Reading a mixed surface: a nanobody against a DUF4760 domain protein

The target is a DUF4760 domain-containing protein from Paracoccaceae, and the binder is a nanobody, a single antibody domain with three variable loops, CDR1 to CDR3. The site posed a chemical problem. One target helix carried acids and arginines close together: Glu123, Arg127, Asp130 and Arg131, with Gln126 among them. Beside it lay a greasy patch built from Leu119, Leu120, Ala162, Leu165, Gly166 and Val169. A binder had to answer both signs of charge and cover oily surface too.

All the structures and all the binding outcomes described here were computed; none was measured at the bench. Residues are numbered sequentially along each chain.

Target sequence: MSDLFSRLGSPEWQWIWAALQTFTLIGGFYFVIRQIRLAQVQNSISHLNFFREIWISPAILRARRSFNAAPVVADGEIRAHEDVMCLFFNDIGIAIRTGQVDKVHVVRFFGFFVEGYWLLMSEQIQRCRDRASDPSIYGSFERLYEIVIQENERYGLGTLTASRLGMFVKEEAALANFYLDAPA

Starting nanobody: QVQLVESGGGLVQAGGSLRLSCAASGFSVSTADSRWYRQAPGKEREWVAAIYADGGETYYADSVKGRFTISRDNAKNTVYLQMNSLKPEDTAVYYCNVSLKVTEYVYEHYWGQGTQVTVSA

Co-folded model of the target and the binder:
Amino acid sequence: MSDLFSRLGSPEWQWIWAALQTFTLIGGFYFVIRQIRLAQVQNSISHLNFFREIWISPAILRARRSFNAAPVVADGEIRAHEDVMCLFFNDIGIAIRTGQVDKVHVVRFFGFFVEGYWLLMSEQIQRCRDRASDPSIYGSFERLYEIVIQENERYGLGTLTASRLGMFVKEEAALANFYLDAPA
Amino acid sequence: QVQLVESGGGLVQAGGSLRLSCAASGFSVSTADSRWYRQAPGKEREWVAAIYADGGETYYADSVKGRFTISRDNAKNTVYLQMNSLKPEDTAVYYCNVSLKVTEYVYEHYWGQGTQVTVSA
Repeated sequence: MSDLFSRLGSPEWQWIWAALQTFTLIGGFYFVIRQIRLAQVQNSISHLNFFREIWISPAILRARRSFNAAPVVADGEIRAHEDVMCLFFNDIGIAIRTGQVDKVHVVRFFGFFVEGYWLLMSEQIQRCRDRASDPSIYGSFERLYEIVIQENERYGLGTLTASRLGMFVKEEAALANFYLDAPA
Repeated sequence: QVQLVESGGGLVQAGGSLRLSCAASGFSVSTADSRWYRQAPGKEREWVAAIYADGGETYYADSVKGRFTISRDNAKNTVYLQMNSLKPEDTAVYYCNVSLKVTEYVYEHYWGQGTQVTVSA
């Protein structure tokens, strides 16, 4: 045993120990990188679930319903339900820019709604920007819309058409009424 | 068939004036919101002014307030941008934009080709 251990420390075995050390360091770095990536995925899922919970909250559901009862009039005066919806998507757009959520997951869960509400609001927002002399109003919502359109083109998906916006508003009101009227 | 053609650009000395024209065809300018944008080399396109169909209300970017005036002539179907007290930083390609309501819910935007404005020191 002692002779075997002394030979393992000889020059002919030192490169083997160095190789083992190197593999251990590489494996350790790989493990750390993998743990960082797993934590980033979990954090992104947590932030996405936060937005999904807000999406079915009574405040958001009432705003979603209100687009049927109070159609958008493009006068540049943002109504309360319009502001609630625009801020919701603007916050998601900010979360993508800051790396808090993954844009692919946002497009898959919210893309249809981003398209619908942007198309409903785009001229109202533009008039609001003009009146305020502030082209940045709801800018992150606009960037989110651009992301959705780009991802849909990348995967060959169609866009929401103007003929579907009337149905979109009615479907949103029906869904919101279902959730708001459901027993606890 | 909606078309917008800008004209009136050119070279002018600082402190001078220019009037840009946007001749419209395929629609009446009285029924559309009209806007001017500009884009300097290496910069993003910038909103300059707007004139609305309803009531003819006008709005301006802070950088041009008091110097630029947007107007329209419904008989000539043309939108104008009167640019006074021009500065070298006003140098850009100027674009005309209109917003037309095409359905109950949808507006479409149409753009002209642009006209170059160059303001020398």

In the starting model, the binder's CDR1 and CDR2 faced the charged helix, while CDR3 reached the greasy patch. Each variant below was built on the current lead, which at first was this starting design.

The first variant was Y52E/Y105D. In CDR2, the binder's Tyr52 lay against the target's Arg127 and Asp130 and hydrogen-bonded to Asp130 and to the backbone of Arg127. In CDR3, Tyr105 covered the target's Leu120, Leu165 and Gly166. With the starting design as the baseline, Y52E/Y105D was predicted to lower affinity for the target, and the lead stayed put. Glu52 paired with the target's Arg131, but Asp105 left the leucines and rested on Pro71. An acid is probably a poor cover for greasy surface, though the two replacements were not separated.

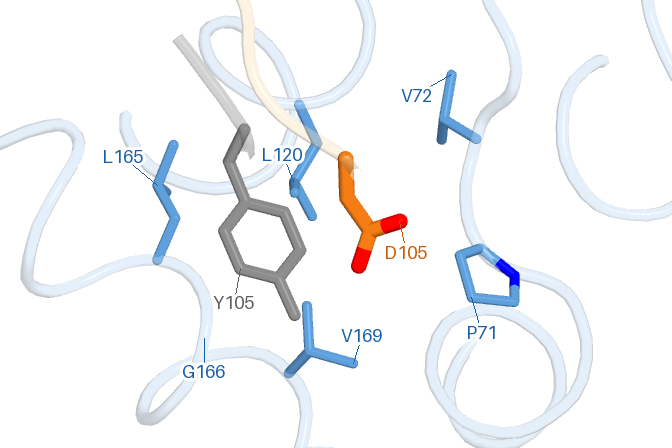
Close-up of Y105D near the target's Leu120, Leu165, Gly166 and Pro71, with the old side chain in gray, the new one in orange and the target's residues in blue. Throughout, dashed lines are the polar contacts of just the one model drawn; some don't hold up in repeat predictions, and the text doesn't count them.

Next came S99H/Y105M, both in CDR3. The binder's Ser99 hydrogen-bonded to the target's Glu123, and Tyr105 held its place on Leu120, Leu165 and Gly166. Bearing the S99H/Y105M substitutions, the binder was predicted to bind the target far less strongly, so the starting design remained the lead. The model gave no trustworthy placement for either new side chain. Methionine is greasy too, so oiliness alone may not replace the tyrosine, but the change at Ser99 clouds that reading.

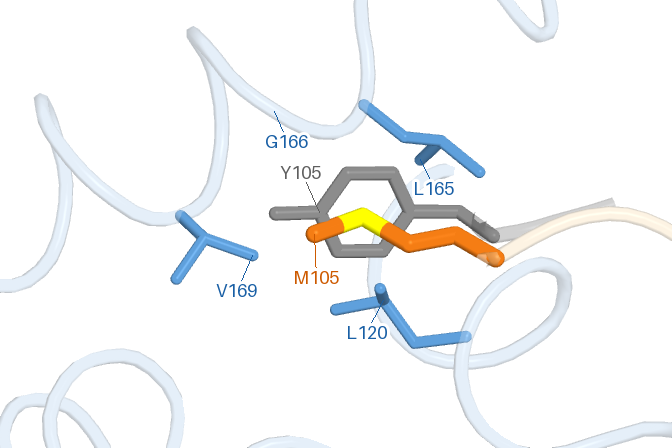
Close-up of Y105M beside the target's Leu120, Leu165, Gly166 and Val169.

The third variant, Y105H/Y107K, stayed in CDR3. Tyr105 had the greasy contacts just described, and the binder's Tyr107 lay against the target's Ala74 and Glu123. Here Y105H/Y107K was predicted to lower binding by a large margin, and it was not carried forward. Neither new residue could be placed with confidence, so contacts cannot explain the drop. One plausible factor is that two broad tyrosines gave way to more polar side chains.

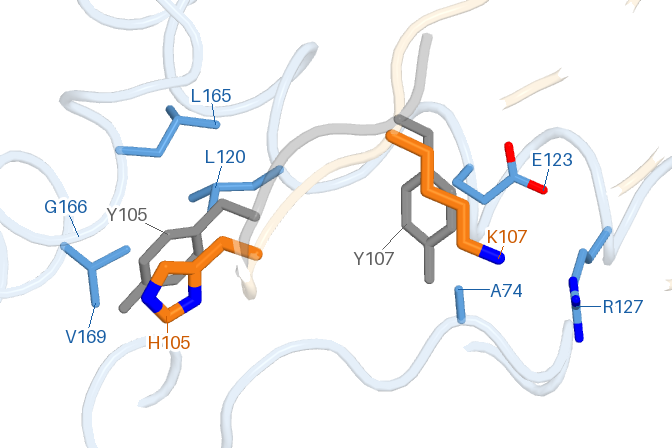
Close-up of Y105H and Y107K near the target's Leu120, Leu165, Ala74 and Glu123.

Then V106Y/H109K, again in CDR3. The binder's Val106 packed against the target's Ala162 and Leu165, and His109 hydrogen-bonded to Glu123. With the current lead as the baseline, V106Y/H109K was predicted to raise affinity for the target, and this variant became the new lead. Tyr106 kept the old contacts and added Leu119, while Lys109 formed a salt bridge with Glu123. Elsewhere, the binder's Tyr37 now hydrogen-bonded to Gln126 and Tyr105 reached Val169. More surface cover and an opposite charge both fit the gain, but the pair cannot be divided.

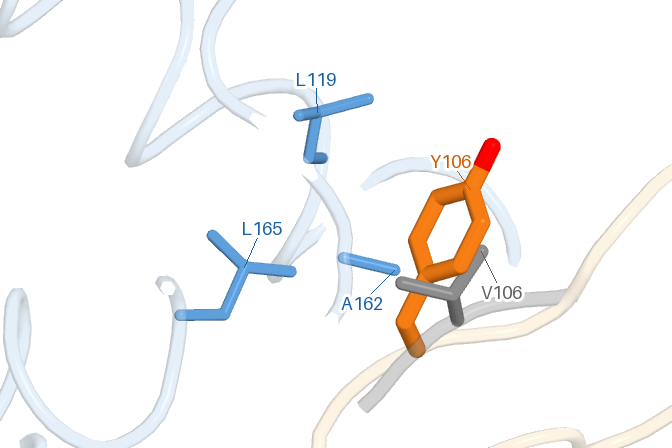
Close-up of V106Y against the target's Leu119, Ala162 and Leu165.

On that lead came D33R/D54E. The binder's Asp33, in CDR1, sat near the target's Glu123, a like charge, but also made a salt bridge with Arg127. Asp54, in CDR2, bridged to Arg127 as well. Bearing the D33R/D54E substitutions, the binder was predicted to bind the target far less strongly, and the lead held. Arg33 did pair with Glu123 and hydrogen-bond to the backbone of Ala74, but it now crowded Arg127 with like charge. Glu54 kept the acid yet found no steady partner, the whole pose shifted, and Lys109 lost its salt bridge. Losing both acids that had faced Arg127 may have cost more than Arg33 gave back.

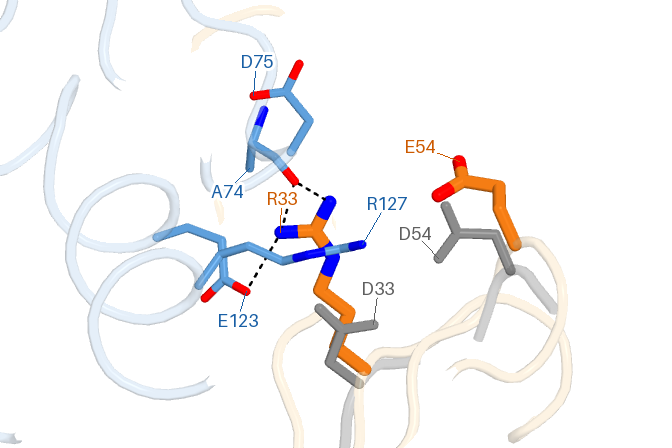
Close-up of D33R and D54E near the target's Ala74, Glu123 and Arg127.

D33R returned with a different partner, as D33R/T103N. Asp33 had the same mixed surroundings, and the binder's Thr103, in CDR3, only grazed the target's Ala162. Here D33R/T103N was predicted to lower binding, less drastically than the previous variant, and it was set aside. Arg33 paired with Glu123, but the binder's Arg35 lost its own salt bridge to that same acid. Two arginines may have been competing for one glutamate. Asn103 touched Ala162 as lightly as the threonine had.

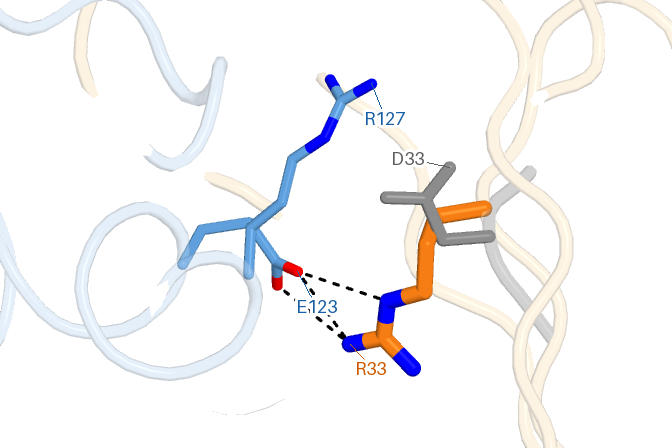
Close-up of D33R near the target's Glu123 and Arg127.

The next variant was Y52D/Y106V. Tyr52 still lay on the target's Arg127 and Asp130, with a hydrogen bond to Asp130, and Tyr106 covered Leu119, Ala162 and Leu165. With the current lead as the baseline, Y52D/Y106V was predicted to lower affinity for the target by a large margin, so nothing changed in the lead. The model could not settle either side chain. Two rings had been lost, and an acid at position 52 would sit near the target's Asp130, which may explain part of the fall.

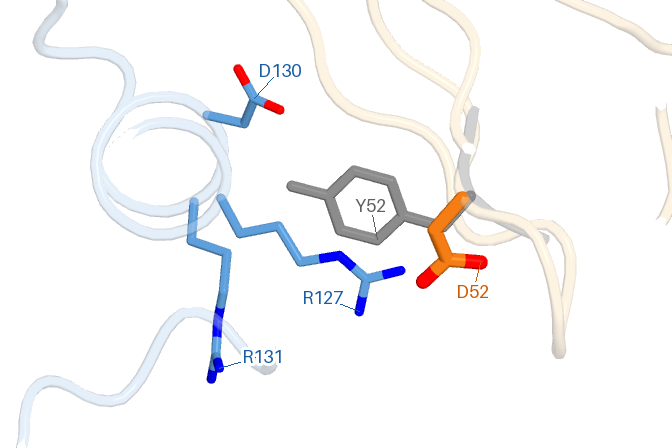
Close-up of Y52D near the target's Arg127, Asp130 and Arg131, with the variant laid onto the earlier design's pose.

Attention moved to CDR1 with R35K/Y59H. The binder's Arg35 made salt bridges with both Glu123 and Asp130 and lay along Gln126, despite sitting near Arg127. Tyr59, in CDR2, packed on Asp130 and Arg131. Bearing the R35K/Y59H substitutions, the binder was predicted to bind the target far less strongly, and the lead was kept. No reliable pose emerged for either residue. Lysine keeps the positive charge, so charge alone may not be enough at position 35, though the lost tyrosine could share the blame.

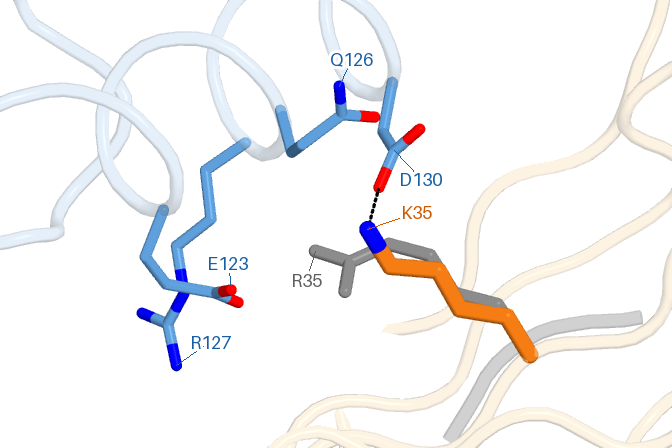
Close-up of R35K near the target's Glu123, Gln126, Arg127 and Asp130.

R35Y/A50H followed. Arg35 had those same two acid partners, and the binder's Ala50, in CDR2, made only marginal contact with the target's Asp130. Here R35Y/A50H was predicted to lower binding sharply, and the lead survived. The new side chains again had no dependable position. Tyrosine has no positive charge to offer the two acids, which is a likely part of the loss.

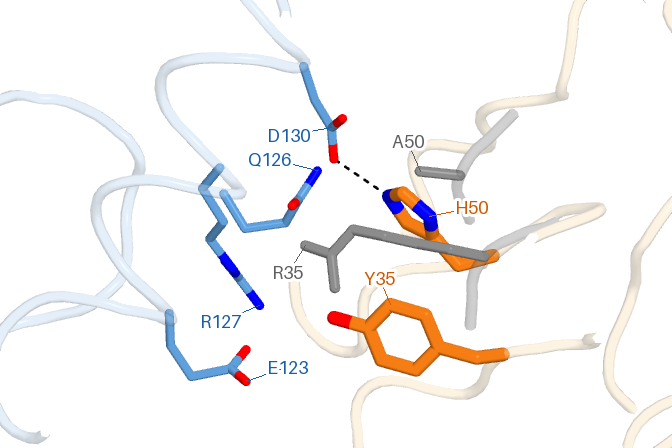
Close-up of R35Y and A50H near the target's Glu123, Gln126, Arg127 and Asp130.

In R35Y/D54Y, the same Arg35 was replaced together with Asp54, the binder's salt-bridge partner for the target's Arg127. With the current lead as the baseline, R35Y/D54Y was predicted to lower affinity for the target greatly, and it went no further. This time the pose was readable: Tyr35 lay on Gln126 and Asp130 and hydrogen-bonded to Asp130, while Tyr54 held nothing steadily. The binder's Trp47 also lost a hydrogen bond to Asp130. Between them, the replacements had removed charged partners for Glu123, Asp130 and Arg127.

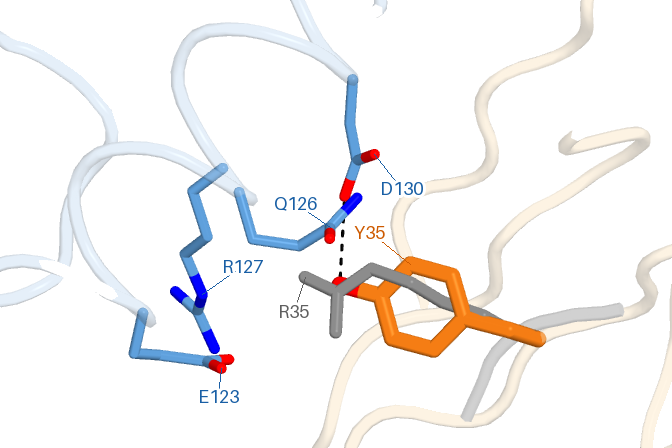
Close-up of R35Y near the target's Glu123, Gln126, Arg127 and Asp130.

Back in CDR3, the variant was V102W/T103N. The binder's Val102 had no steady contact with the target, and Thr103 only brushed Ala162. Bearing the V102W/T103N substitutions, the binder was predicted to bind the target more strongly, and it became the new lead. Trp102 now packed on Ala162, and Asn103 hydrogen-bonded to that residue's backbone. A large ring and a polar group had probably put an idle stretch of loop to work, with the credit shared.

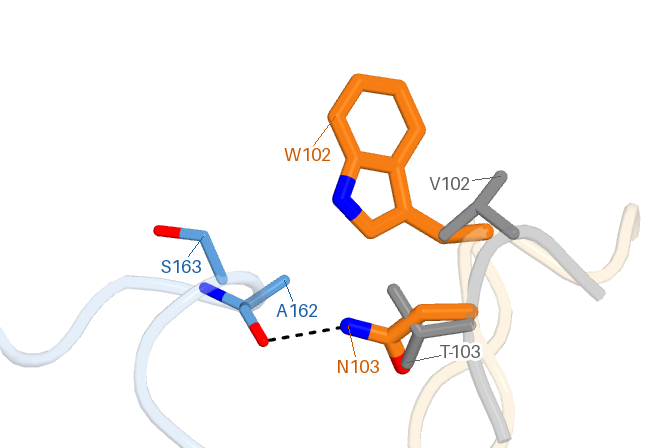
Close-up of V102W and T103N near the target's Ala162 and Ser163.

R35K was tried once more, now as R35K/Y59N. Arg35 still bridged Glu123 and Asp130, and Tyr59 still packed on Asp130 and Arg131. Here R35K/Y59N was predicted to lower binding by a wide margin, leaving the lead in place. Neither side chain was placed convincingly, so the contacts give no explanation. Asparagine is much smaller than tyrosine, and that may have mattered alongside the change at Arg35.

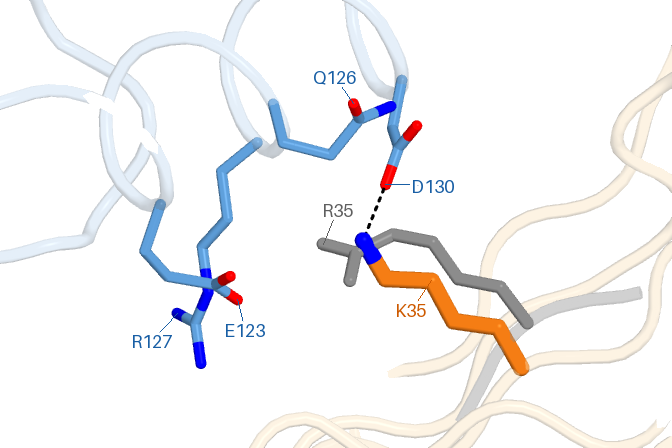
Close-up of R35K near the target's Glu123, Gln126, Arg127 and Asp130.

Y59Q/N103M paired the same tyrosine with the recently introduced Asn103, which hydrogen-bonded to the backbone of the target's Ala162. With the current lead as the baseline, Y59Q/N103M was predicted to lower affinity for the target severely, and it was dropped. Gln59 still touched Asp130 and Arg131, and Met103 packed on Ala162. However, Trp102 came off Ala162, Tyr52 lost its hydrogen bond to the backbone of Arg127, and the backbone of the binder's Tyr60 lost one to Ser133. The damage seemed to spread beyond the two edited sites.

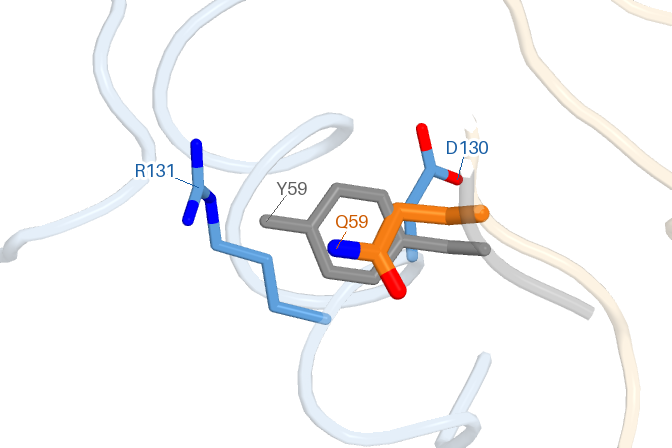
Close-up of Y59Q near the target's Asp130 and Arg131.

R35Y/Y59W kept an aromatic ring at position 59 while replacing the arginine that held Glu123 and Asp130. Bearing the R35Y/Y59W substitutions, the binder was predicted to bind the target far less strongly, and the lead stood. Trp59 preserved the packing on Asp130 and Arg131. Tyr35 lay on Gln126 and hydrogen-bonded to Asp130, but no salt bridge remained there. The missing charge is a reasonable suspect, although Trp59 was not tested alone.

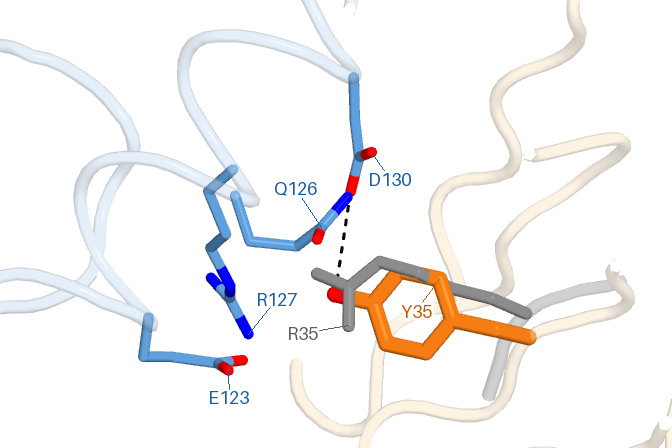
Close-up of R35Y near the target's Glu123, Gln126, Arg127 and Asp130.

D33N/K109L changed two residues near the target's Glu123: Asp33, which also bridged to Arg127, and Lys109, which bridged to Glu123. Here D33N/K109L was predicted to keep binding about steady, and without a gain the lead was unchanged. Asn33 hydrogen-bonded to Glu123, Leu109 touched nothing steadily, and the binder's Glu57 picked up a salt bridge with Arg127. Removing the like charge beside Glu123 may have offset the loss of the lysine's bridge.

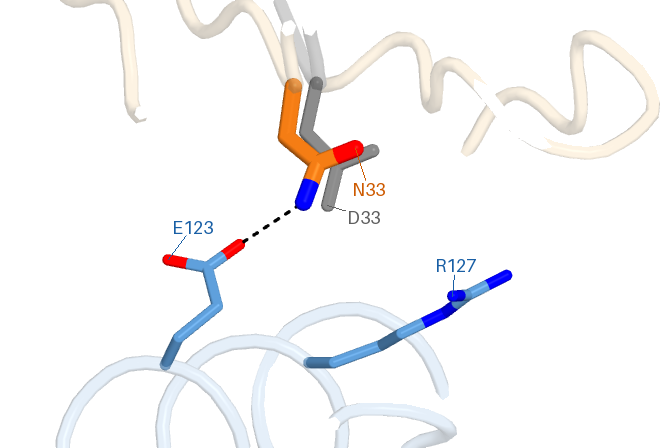
Close-up of D33N near the target's Glu123 and Arg127.

D33R then came back as D33R/A53S. Asp33 was in its familiar place between Glu123 and Arg127, and the binder's Ala53, in CDR2, had no steady contact. With the current lead as the baseline, D33R/A53S was predicted to raise affinity for the target, and it became the lead. Arg33 bridged to Glu123, packed on it and Ala74, and hydrogen-bonded to the backbone of Ala74. Ser53 still touched nothing steadily. Arg35 kept both its acids this time, and Glu57 bridged to Arg127. The opposite charge suits Glu123, but two earlier pairings with D33R had fallen short, so its value probably depends on its surroundings.

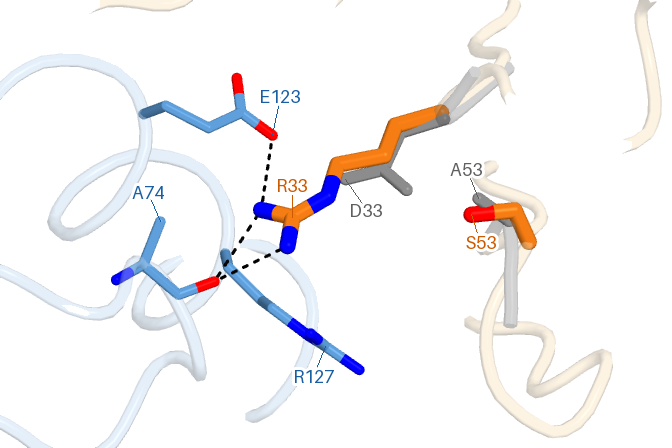
Close-up of D33R and A53S near the target's Ala74, Glu123 and Arg127.

The last variant was R35M/D54P. Arg35 bridged Glu123 and Asp130 and packed on Gln126, while Asp54 bridged to Arg127. Bearing the R35M/D54P substitutions, the binder was predicted to bind the target far less strongly, and the lead was retained. No confident arrangement was found for the new residues. Both replacements had removed a charge that had a partner across the interface, which is the simplest likely reason.

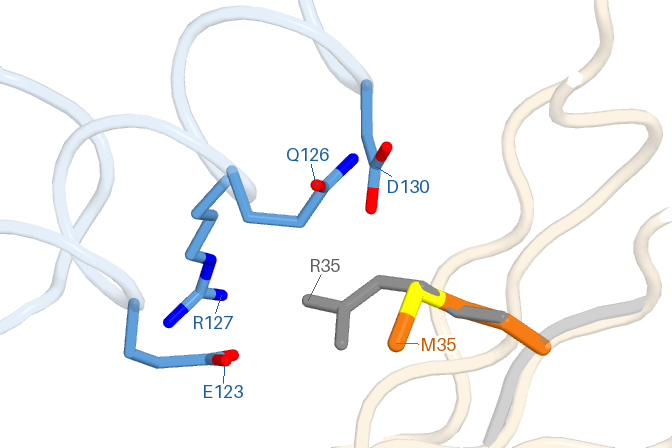
Close-up of R35M near the target's Glu123, Gln126, Arg127 and Asp130, with the variant laid onto the earlier design's pose.

The overall best was therefore the lead set by D33R/A53S, which also carried V102W/T103N and V106Y/H109K. It was predicted to bind far more strongly than the starting design.

Final nanobody: QVQLVESGGGLVQAGGSLRLSCAASGFSVSTARSRWYRQAPGKEREWVAAIYSDGGETYYADSVKGRFTISRDNAKNTVYLQMNSLKPEDTAVYYCNVSLKWNEYYYEKYWGQGTQVTVSA

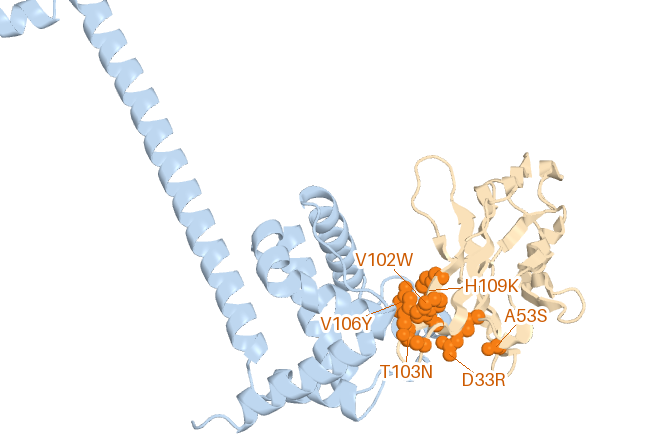
The whole final complex, with the target in pale blue, the binder in pale orange and the side chains that differ from the start as orange spheres.

So what did this target seem to want? On its charged helix, the predictions favored keeping arginine at binder position 35, where it reached both Glu123 and Asp130. Lysine, tyrosine and methionine all came out far worse there, though always with a second replacement. They also favored aspartate at 54 to meet Arg127; glutamate, tyrosine and proline all accompanied large losses, again in pairs. Position 33 could take arginine against Glu123, but only one of its three pairings helped.

Tyrosines at 52 and 59 were the safer choice beside Asp130. Acids at 52, and histidine, asparagine, glutamine or tryptophan at 59, all sat in weaker variants, none tested alone. On the greasy patch, the predictions favored tyrosine at 105 and 106, with tryptophan at 102 and asparagine at 103 working around Ala162. Aspartate, methionine and histidine at 105 all appeared in losing pairs. Lysine at 109 looked useful but perhaps dispensable, since leucine there, alongside D33N, left predicted binding about level.

The advice, then, is to match each charge on the helix with its opposite, cover the leucines with broad aromatic rings, and avoid trading away the arginine at 35 or the aspartate at 54. Single replacements would be the natural next step, because they could show which half of each pair mattered.